# Design review: an antibody Fv against a bacterial thioredoxin

The target was a thioredoxin from Betaproteobacteria, possibly one domain of a larger protein.

Target sequence: MDSPPLHLICLCAAWCGTCRDYAAVMDALRAEFPALRFSWVDVEDQADLVDPVDINDFPTLLITRDGQPVFFGILRPQADALRRLIQSQLADMPAPLTDADAVGLAQRLRDLL

Starting Fv: VH: QVQLLESGAELARPGASVKLSCKASGYTFTDYEMQWVRQRPGQGLEWIGAIDPKRGKTRYSQKFKGKATLTADTSSSTASMQLSSLASEDSAVYYCARVDGARRYWGQGTSVTVSS VL: DIQMTQSPSSLSASLGGKVTITCKANQDIYYKLAWYQHKPGKGPRLLIYYADNLASGISSRFSGSGSGRDYSFSISNLEPEDAATYYCLQDSIKSVTFGGGTKLEIK

Folding the sequences together gives this model.
């Protein structure tokens, strides 16, 4: 069995202008990496799942492998930046994060997604 | 074509309130955040706040909390700002701006003059 | 609210020259900084977005750079129409903040 697929989860709000630019980047990468899952979480629609986490700004990207967080952070809305992150995650297969906010968020979102 | 039609100039006395409006056309009003900015004579630009017209949710600069109240009427595609307890330092040109990604589309501004 | 310190507040330069303006935030604003040109009687005009992206229709004489808390903006080969006031703007979940502005005069 090879490594499980990555799930890229973008945390955003509909009113956030940067989130609109990020959506276009995600669509482009979805076509380029069809084996990966891409999800959008509106933080106001899912406030009870997201509010426990102190989000510094939007958009914020959570990447999970087999339900475990492997990246949690802010990345500029640029296709090359996201592509490089995806490729690094696939090649390096880093250990899951231990940050309690990332772990808890990944667990809560698992039931929704 | 995106257009933001701002209300006309206002003359007010200290302590009064005024309501400025910004009527949007040429796009889907509820899909974009509307922001408000002012410029006092001889001063720089100051951000006042923003409204999500779809949900009615607002964010304000700390300086303008209690001074400005933002609303949006989706049936008329109109964003409004009420300024309360006006003082001479509130004399300025007030702009609305539609936010689309990194870009803002600006109105031409509404002059507010507060005189004793 | 995030504080933006823009320097200098004014400057004067010759045609054909180059100027540089800086903005410093009191916390990380990542990449979410824009540069605007503002002339009397007109709305602000976007020049640079996301720190270093040239806006559509804007001359490549304008450029931006920076990350984290520290950002710079430059105009090369100055032209008479560059006389204006320039502002940085940060736009985040917490707040939106303009820098204090830089008035550029062309000699």
């Amino acid at each position: 069995m090879d490594s499980p697929p990555l799930h890229l989860i973008c945390l955003c709000a509909a009113w956030c202008g940067t989130c609109r630019d990020y959506a276009a980047v995600m669509d482009a990468l979805r076509a380029e990496f069809p084996a990966l899952r891409f999800s959008w979480v509106d933080v106001e629609d899912q406030a009870d799942l997201v509010d426990p986490v102190d989000i510094n700004d939007f958009p914020t990207l959570l990447i999970t492998r087999d339900g475990q967080p492997v990246f949690f952070g802010i990345l500029r809305p640029q296709a090359d930046a996201l592509r490089r992150l995806i490729q690094s995650q696939l090649a390096d297969m880093p250990a899951p994060l231990t940050d309690a906010d990332a772990v808890g968020l990944a667990q809560r979102l698992r039931d929704l997604l | 074509q995106v257009q933001l039609l701002e209300s006309g100039a206002e003359l007010a006395r200290p302590g009064a309130s005024v309501k400025l409006s910004c009527k949007a056309s040429g796009y889907t009003f509820t899909d974009y955040e509307m922001q408000w900015v002012r410029q006092r004579p001889g001063q720089g630009l100051e951000w006042i706040g923003a409204i999500d017209p779809k949900r009615g949710k607002t964010r304000y600069s700390q300086k303008f909390k209690g001074k400005a109240t933002l609303t949006a009427d989706t049936s008329s595609s109109t964003a409004s700002m009420q300024l309360s307890s006006l003082a001479s330092e509130d004399s300025a040109v007030y702009y609305c701006a539609r936010v689309d990604g990194a870009r803002r589309y600006w109105g031409q501004g509404t002059s507010v003059t507060v005189s004793s | 609210d995030i504080q933006m310190t823009q320097s200098p507040s004014s400057l004067s330069a010759s045609l054909g020259g180059k100027v540089t303006i800086t903005c410093k935030a009191n916390q990380d604003i990542y990449y979410k900084l824009a540069w605007y040109q503002h002339k009397p009687g007109k709305g602000p005009r976007l020049l640079i977005y996301y720190a270093d992206n040239l806006a559509s229709g804007i001359s490549s004489r304008f450029s931006g750079s920076g990350s984290g808390r520290d950002y710079s903006f430059s105009i090369s080969n100055l032209e008479p129409e560059d006389a204006a006031t320039y502002y940085c703007l940060q736009d985040s979940i917490k707040s939106v903040t303009f820098g204090g502005g830089t008035k550029l005069e062309i000699k």

The site centred on target W15, C16, G17 and T18, with the charged pair R20 and D21 further along the adjoining helix. Around them lay acidic E44 and D45, a loop from D54 to F58, and a stretch from I74 to Q78. Residues are numbered sequentially along each chain, not by an antibody scheme.

All structures and changes in binding described here were computed, not measured. Each candidate was built on and compared with the best design up to that point, called the parent sequence.

## The helix around target R20 and D21

The first candidate combined heavy-chain Y32W with light-chain Y50D and was a far poorer predicted binder. Heavy-chain Y32 had rested against target R20. Light-chain Y50 had lain across target T18, D21 and P77, with a hydrogen bond to D21 and a backbone hydrogen bond to R76. The variant could not be placed reliably on the target, and neither replacement could be blamed individually.

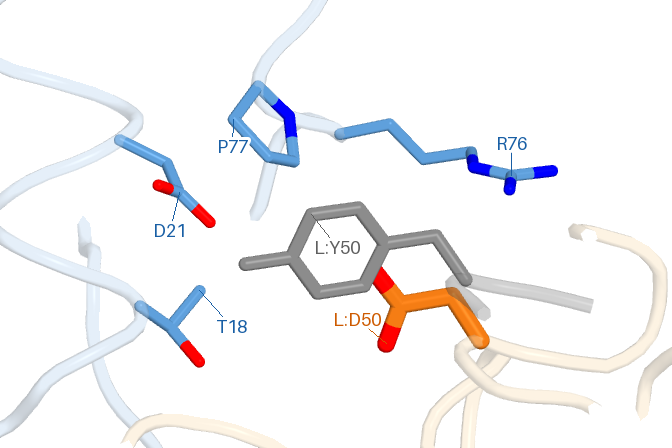
Light-chain Y50D is shown with the old side chain in gray, the new one in orange, and target T18, D21, R76 and P77 in blue. Only one of the repeated predictions is pictured each time, with dashes for its possible hydrogen bonds; the text goes by what most predictions agree on, which may be fewer bonds.

Light-chain Y50R, made alone, also gave a much poorer predicted binder, again with no dependable binding arrangement. Arginine could in principle have paired with target D21, but a flexible, charged side chain was probably no substitute for a ring that offered both packing and a hydroxyl.

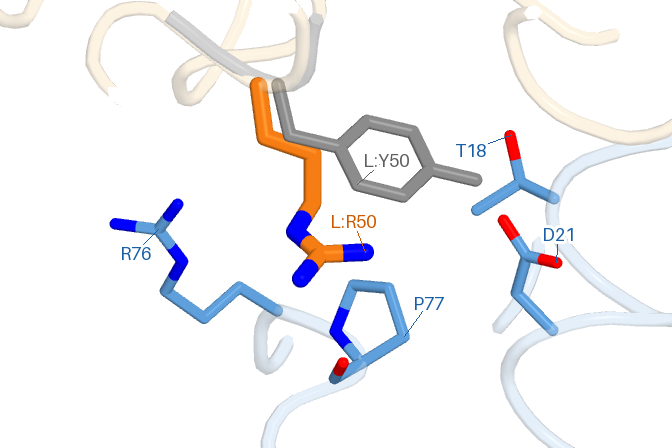
Light-chain Y50R is overlaid on the earlier design's pose, beside target T18, D21, R76 and P77.

Heavy-chain D31I left predicted binding essentially unchanged. Both residues made a backbone hydrogen bond to target R20, which suggested that the side chain mattered little to this contact.

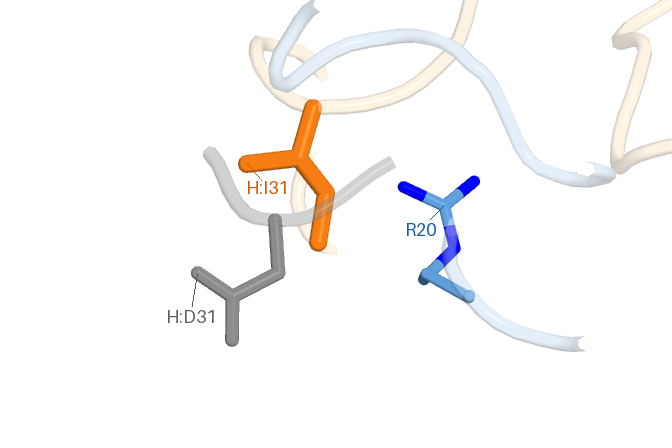
Heavy-chain D31I is shown beside target R20.

With heavy-chain Y32E, the Fv was a comparable predicted binder. Tyrosine's packing against target R20 gave way to a salt bridge, and light-chain Y31 picked up contact with target I74. Charge pairing appeared to be a fair exchange for an aromatic ring next to this arginine.

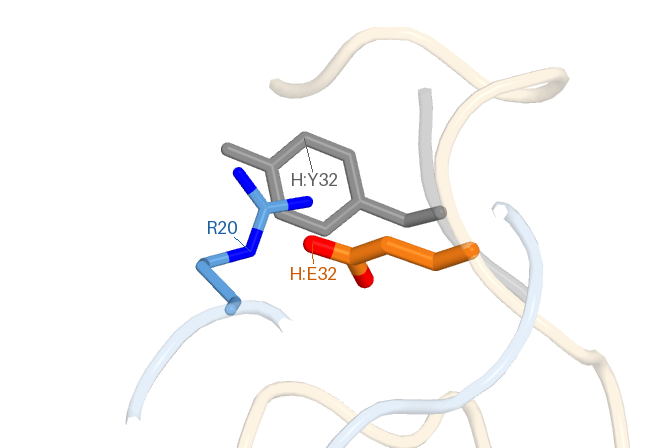
Heavy-chain Y32E appears next to target R20.

Pairing light-chain Y50H with light-chain S92K produced a far poorer predicted binder. The serine had only grazed target D57, whereas the tyrosine had spanned target T18, D21 and P77. No trustworthy complex emerged for the variant. The lysine may have contributed, but the repeated losses on removing light-chain Y50 suggested that even histidine's smaller ring could not stand in for it.

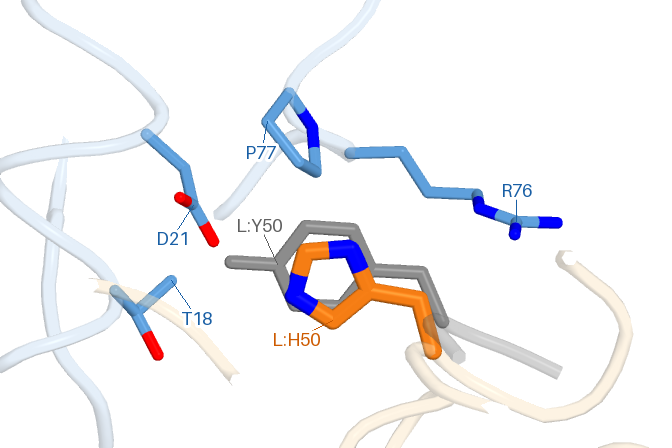
Light-chain Y50H is drawn with target T18, D21, R76 and P77.

## The acidic patch and the CDR-H3 loop

Heavy-chain R55Q together with heavy-chain A102Y made a poorer predicted binder. The arginine had formed salt bridges with target D42, E44 and D45, while neutral glutamine only brushed E44. At the other position, alanine's backbone hydrogen bond to target D21 dwindled to a marginal contact. Either change could have caused the decline.

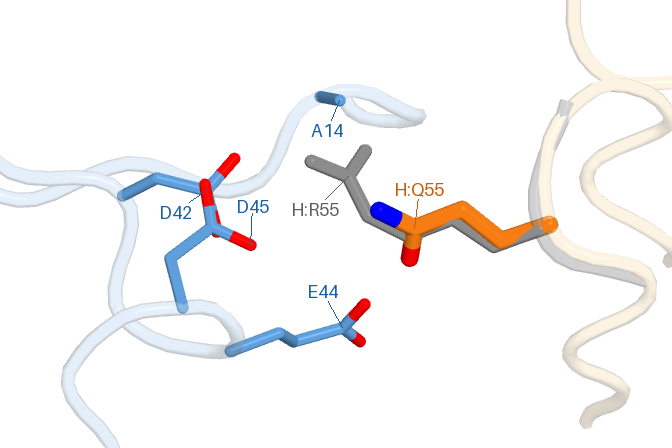
Heavy-chain R55Q is shown with target A14, D42, E44 and D45.

Heavy-chain A102F on its own was likewise a poorer predicted binder. Phenylalanine lost the backbone bond to target D21 and scarcely reached T18, and light-chain Y31 came away from target P77. A bulky ring seemed to fit badly at this point in the loop.

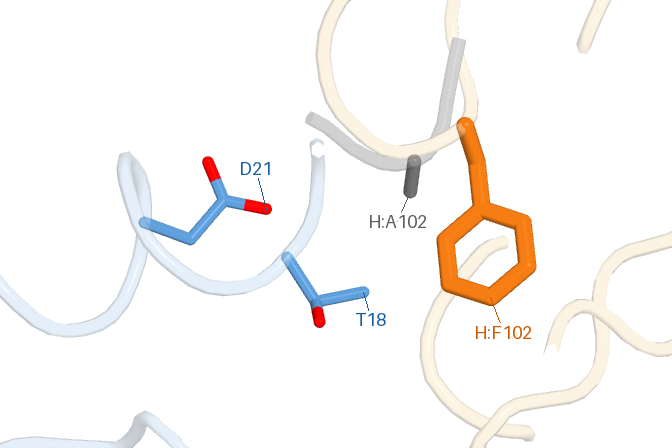
Heavy-chain A102F is drawn near target T18 and D21.

## The CDR-L1 and CDR-H1 loops

Light-chain Y30F was neither a better nor a poorer predicted binder. Both rings lay against target I74, so the hydroxyl appeared dispensable for this hydrophobic contact. The starting Fv was still the parent sequence.

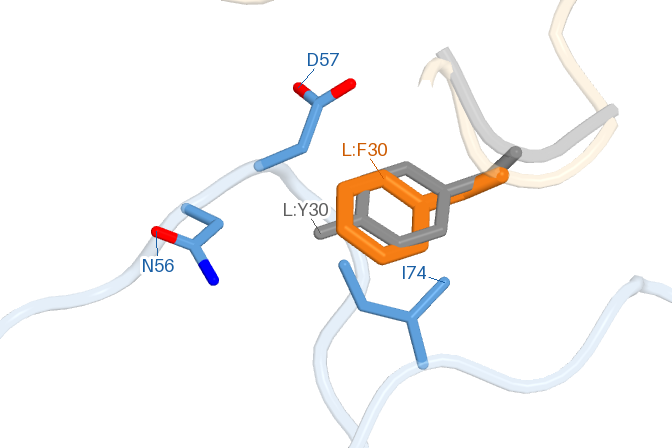
Light-chain Y30F is shown with target N56, D57 and I74.

Heavy-chain D31F combined with heavy-chain A102G gave a better predicted binder, which became the parent sequence. Phenylalanine kept the backbone hydrogen bond to target R20. Glycine gave up alanine's bond to target D21 and only skimmed T18, but heavy-chain R103 now formed a salt bridge with D21. Light-chain Y50 also gained a hydrogen bond to target T18, and light-chain I93 reached target I55. A smaller, more flexible residue may have let CDR-H3 settle differently, although neither replacement was tested alone.

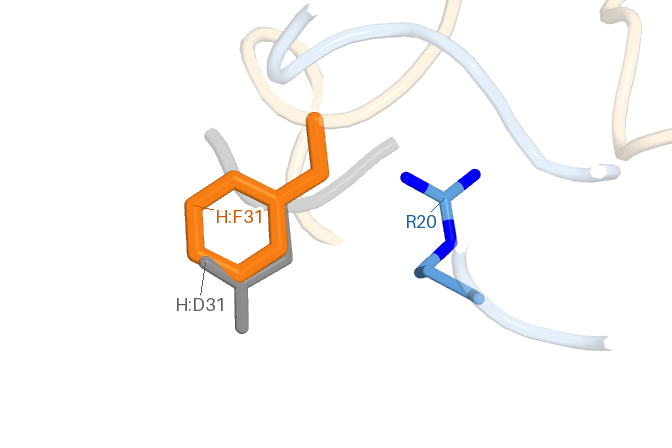
Heavy-chain D31F appears beside target R20.

Light-chain Y31N yielded a predicted binder on a par with the new parent sequence and was not kept. Tyrosine had covered target T18, R76 and P77, while asparagine retained only R76. That arginine lost its salt bridge with light-chain D52 and its backbone hydrogen bond with light-chain Y50. In apparent compensation, light-chain Y30 gained packing against target R76, and light-chain K32 against target P77. Heavy-chain D100 also came close to the like charge of target D21.

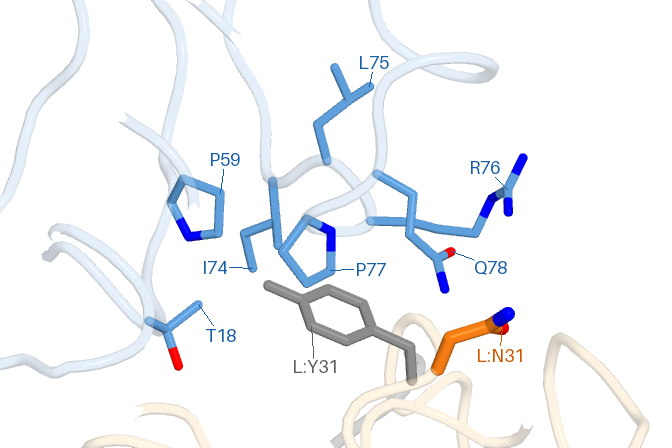
Light-chain Y31N is drawn with target T18, P59 and the stretch from I74 to Q78.

## CDR-H3 beside target G17 and R20

The heavy-chain D100Q candidate was a far poorer predicted binder. Aspartate had formed a salt bridge with target R20, whereas glutamine made only a glancing contact with G17. Light-chain I93 also lost its packing against target I55. The negative charge facing R20 was probably what mattered, since a neutral polar group did not replace it.

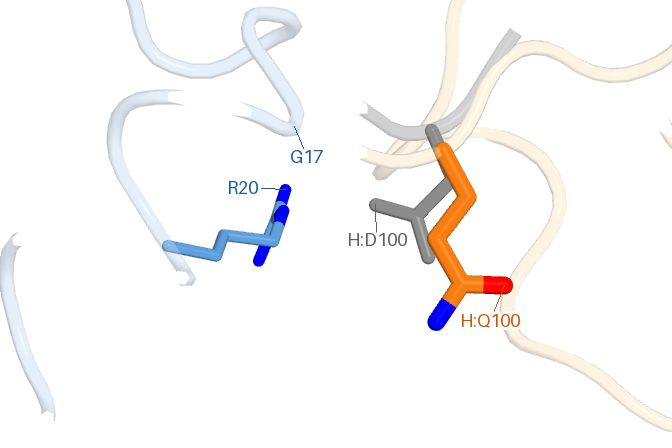
Heavy-chain D100Q is shown with target G17 and R20.

Heavy-chain V99E made a better predicted binder and was carried forward. Valine had no consistent contact with the target, and glutamate only lightly touched target W15, G17 and R20. These contacts did not explain the gain, though an extra negative charge near R20 may have helped.

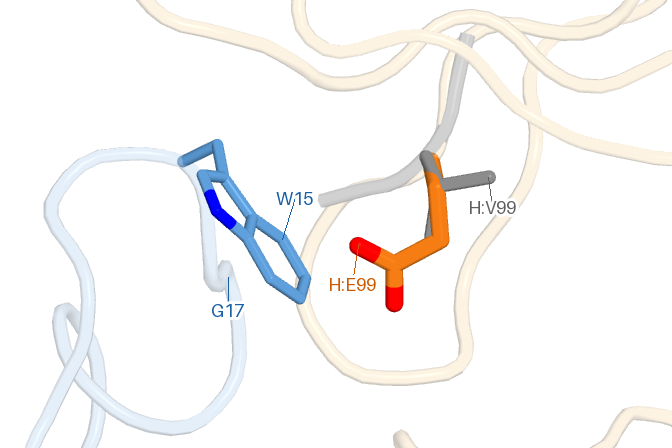
Heavy-chain V99E is drawn near target W15 and G17.

## The target's I74 to Q78 stretch and the neighbouring helix

Light-chain Y31T gave a better predicted binder and joined the parent sequence. Threonine kept tyrosine's contact with target R76, released T18 and P77, and added a hydrogen bond to Q78. As with asparagine, light-chain Y30 and K32 took up packing against target R76 and P77 respectively, while light-chain Y50 and D52 lost their bonds to R76. Further away, heavy-chain E99 gained a hydrogen bond to the backbone of target G17, and heavy-chain R55 lost its salt bridge with target E44.

Asparagine had caused similar local shifts without benefit, so the bond to target Q78 was a plausible source of the gain. The bond to target G17 was another, because asparagine had been tried before heavy-chain E99 was present.

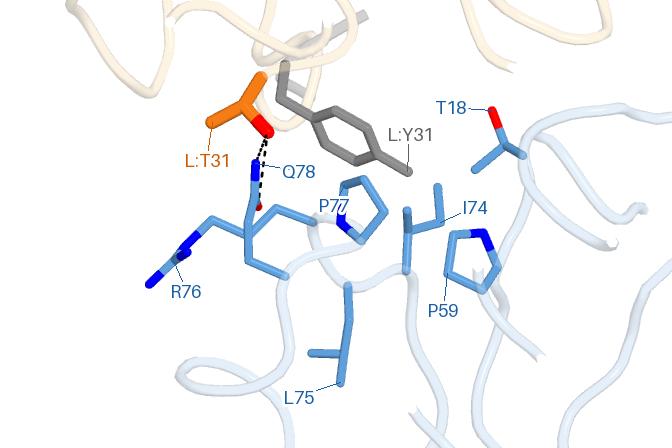
Light-chain Y31T is shown with target T18, P59 and residues I74 through Q78.

Heavy-chain E99V, which restored the original residue, was a far poorer predicted binder. The hydrogen bond to the target G17 backbone disappeared, and valine hardly reached R20. Exposed backbone amides near the start of a helix are good partners for a carboxylate, which may explain the preference. The loss exceeded the earlier gain, hinting that glutamate mattered more alongside light-chain T31.

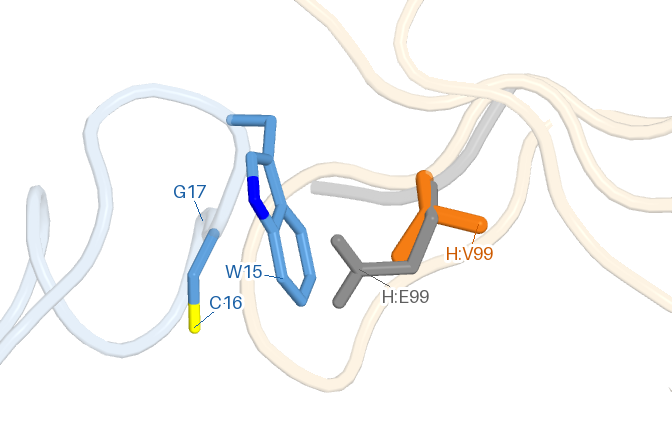
Heavy-chain E99V appears with target W15, C16 and G17.

With light-chain Y30V, the Fv became a much poorer predicted binder. Valine kept tyrosine's contacts with target I74 and R76 and even added L75, so the contacts alone did not account for the drop. Given the earlier tolerance of phenylalanine, a broad aromatic face probably suited this surface better than a short, branched side chain.

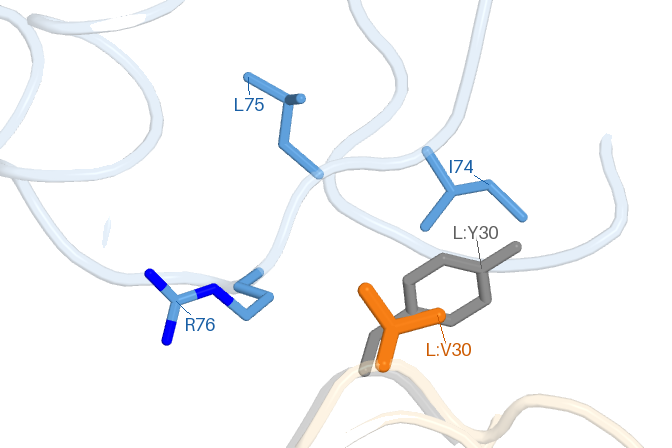
Light-chain Y30V is drawn against target I74, L75 and R76.

Heavy-chain Y32L resulted in a poorer predicted binder. Leucine made only slight contact with target R20, where tyrosine had packed. Heavy-chain E99 also lost its bond to target G17, and heavy-chain D100 its salt bridge with R20. Engaging this arginine, by a ring or by glutamate's charge as seen earlier, may have helped organise the nearby contacts.

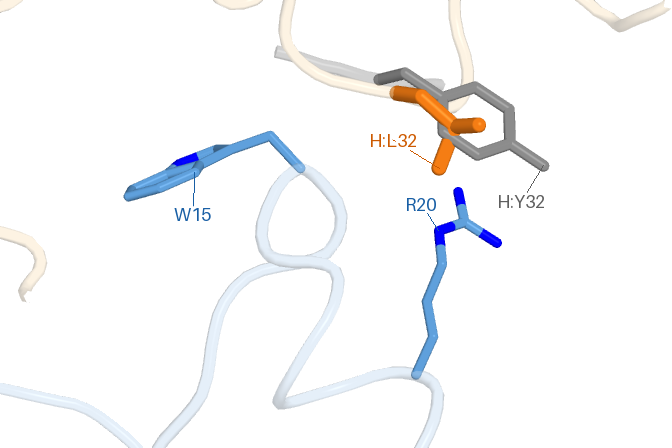
Heavy-chain Y32L is shown beside target W15 and R20.

Light-chain Y30F, tried again on the updated parent sequence, was an equivalent predicted binder and was not adopted. Phenylalanine kept target I74 and R76 and added L75. Valine had touched the same residues and fared far worse, which strengthened the inference that the ring mattered.

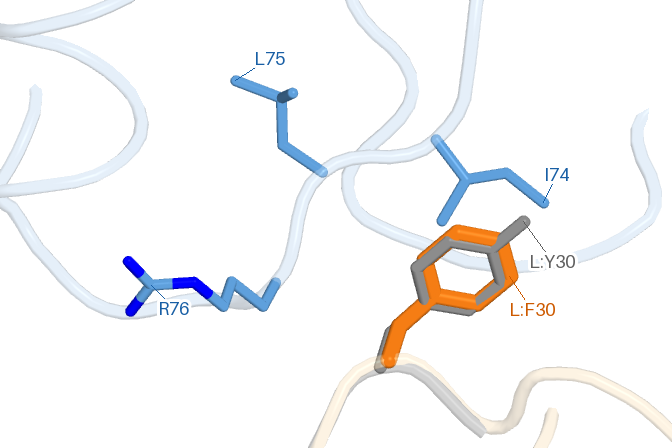
Light-chain Y30F is drawn against target I74, L75 and R76.

## The interface as a whole

The best design carried heavy-chain D31F, V99E and A102G with light-chain Y31T. It was a far better predicted binder than the starting Fv, and its interface was modelled with confidence.

Final Fv: VH: QVQLLESGAELARPGASVKLSCKASGYTFTFYEMQWVRQRPGQGLEWIGAIDPKRGKTRYSQKFKGKATLTADTSSSTASMQLSSLASEDSAVYYCAREDGGRRYWGQGTSVTVSS VL: DIQMTQSPSSLSASLGGKVTITCKANQDIYTKLAWYQHKPGKGPRLLIYYADNLASGISSRFSGSGSGRDYSFSISNLEPEDAATYYCLQDSIKSVTFGGGTKLEIK

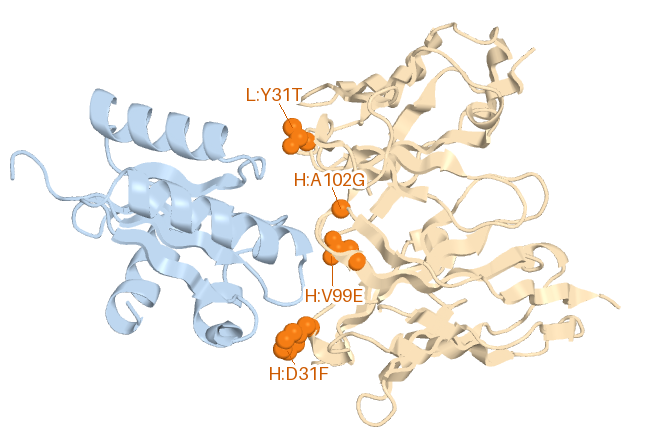
The final complex is shown with the target in pale blue, the binder in pale orange, and the side chains that differ from the start as orange spheres.

The predictions favored polar and charged partners for the target helix: heavy-chain E99 at the G17 backbone, D100 opposite R20, and R103 opposite D21. Heavy-chain position 32 did best with a side chain that engaged target R20, either tyrosine or, in the starting Fv, glutamate. Heavy-chain position 31 bonded through its backbone and accepted varied side chains, while position 102 favored a small residue.

In the light chain, the predictions favored tyrosine at 50 across target T18, D21 and P77, an aromatic ring at 30 against target I74, and threonine at 31 within reach of target Q78. Other modelled contacts were never tested singly. Light-chain K32, I93 and K94 held the target's D54 to F58 loop, heavy-chain E33 and D52 lay against target W15, and heavy-chain R55 and K57 met the acidic patch.

The replacements to avoid, on these predictions, were those that removed light-chain Y50, took the charge from heavy-chain E99 or D100, put a bulky ring at heavy-chain position 102, or traded the ring at light-chain position 30 or heavy-chain position 32 for an aliphatic side chain.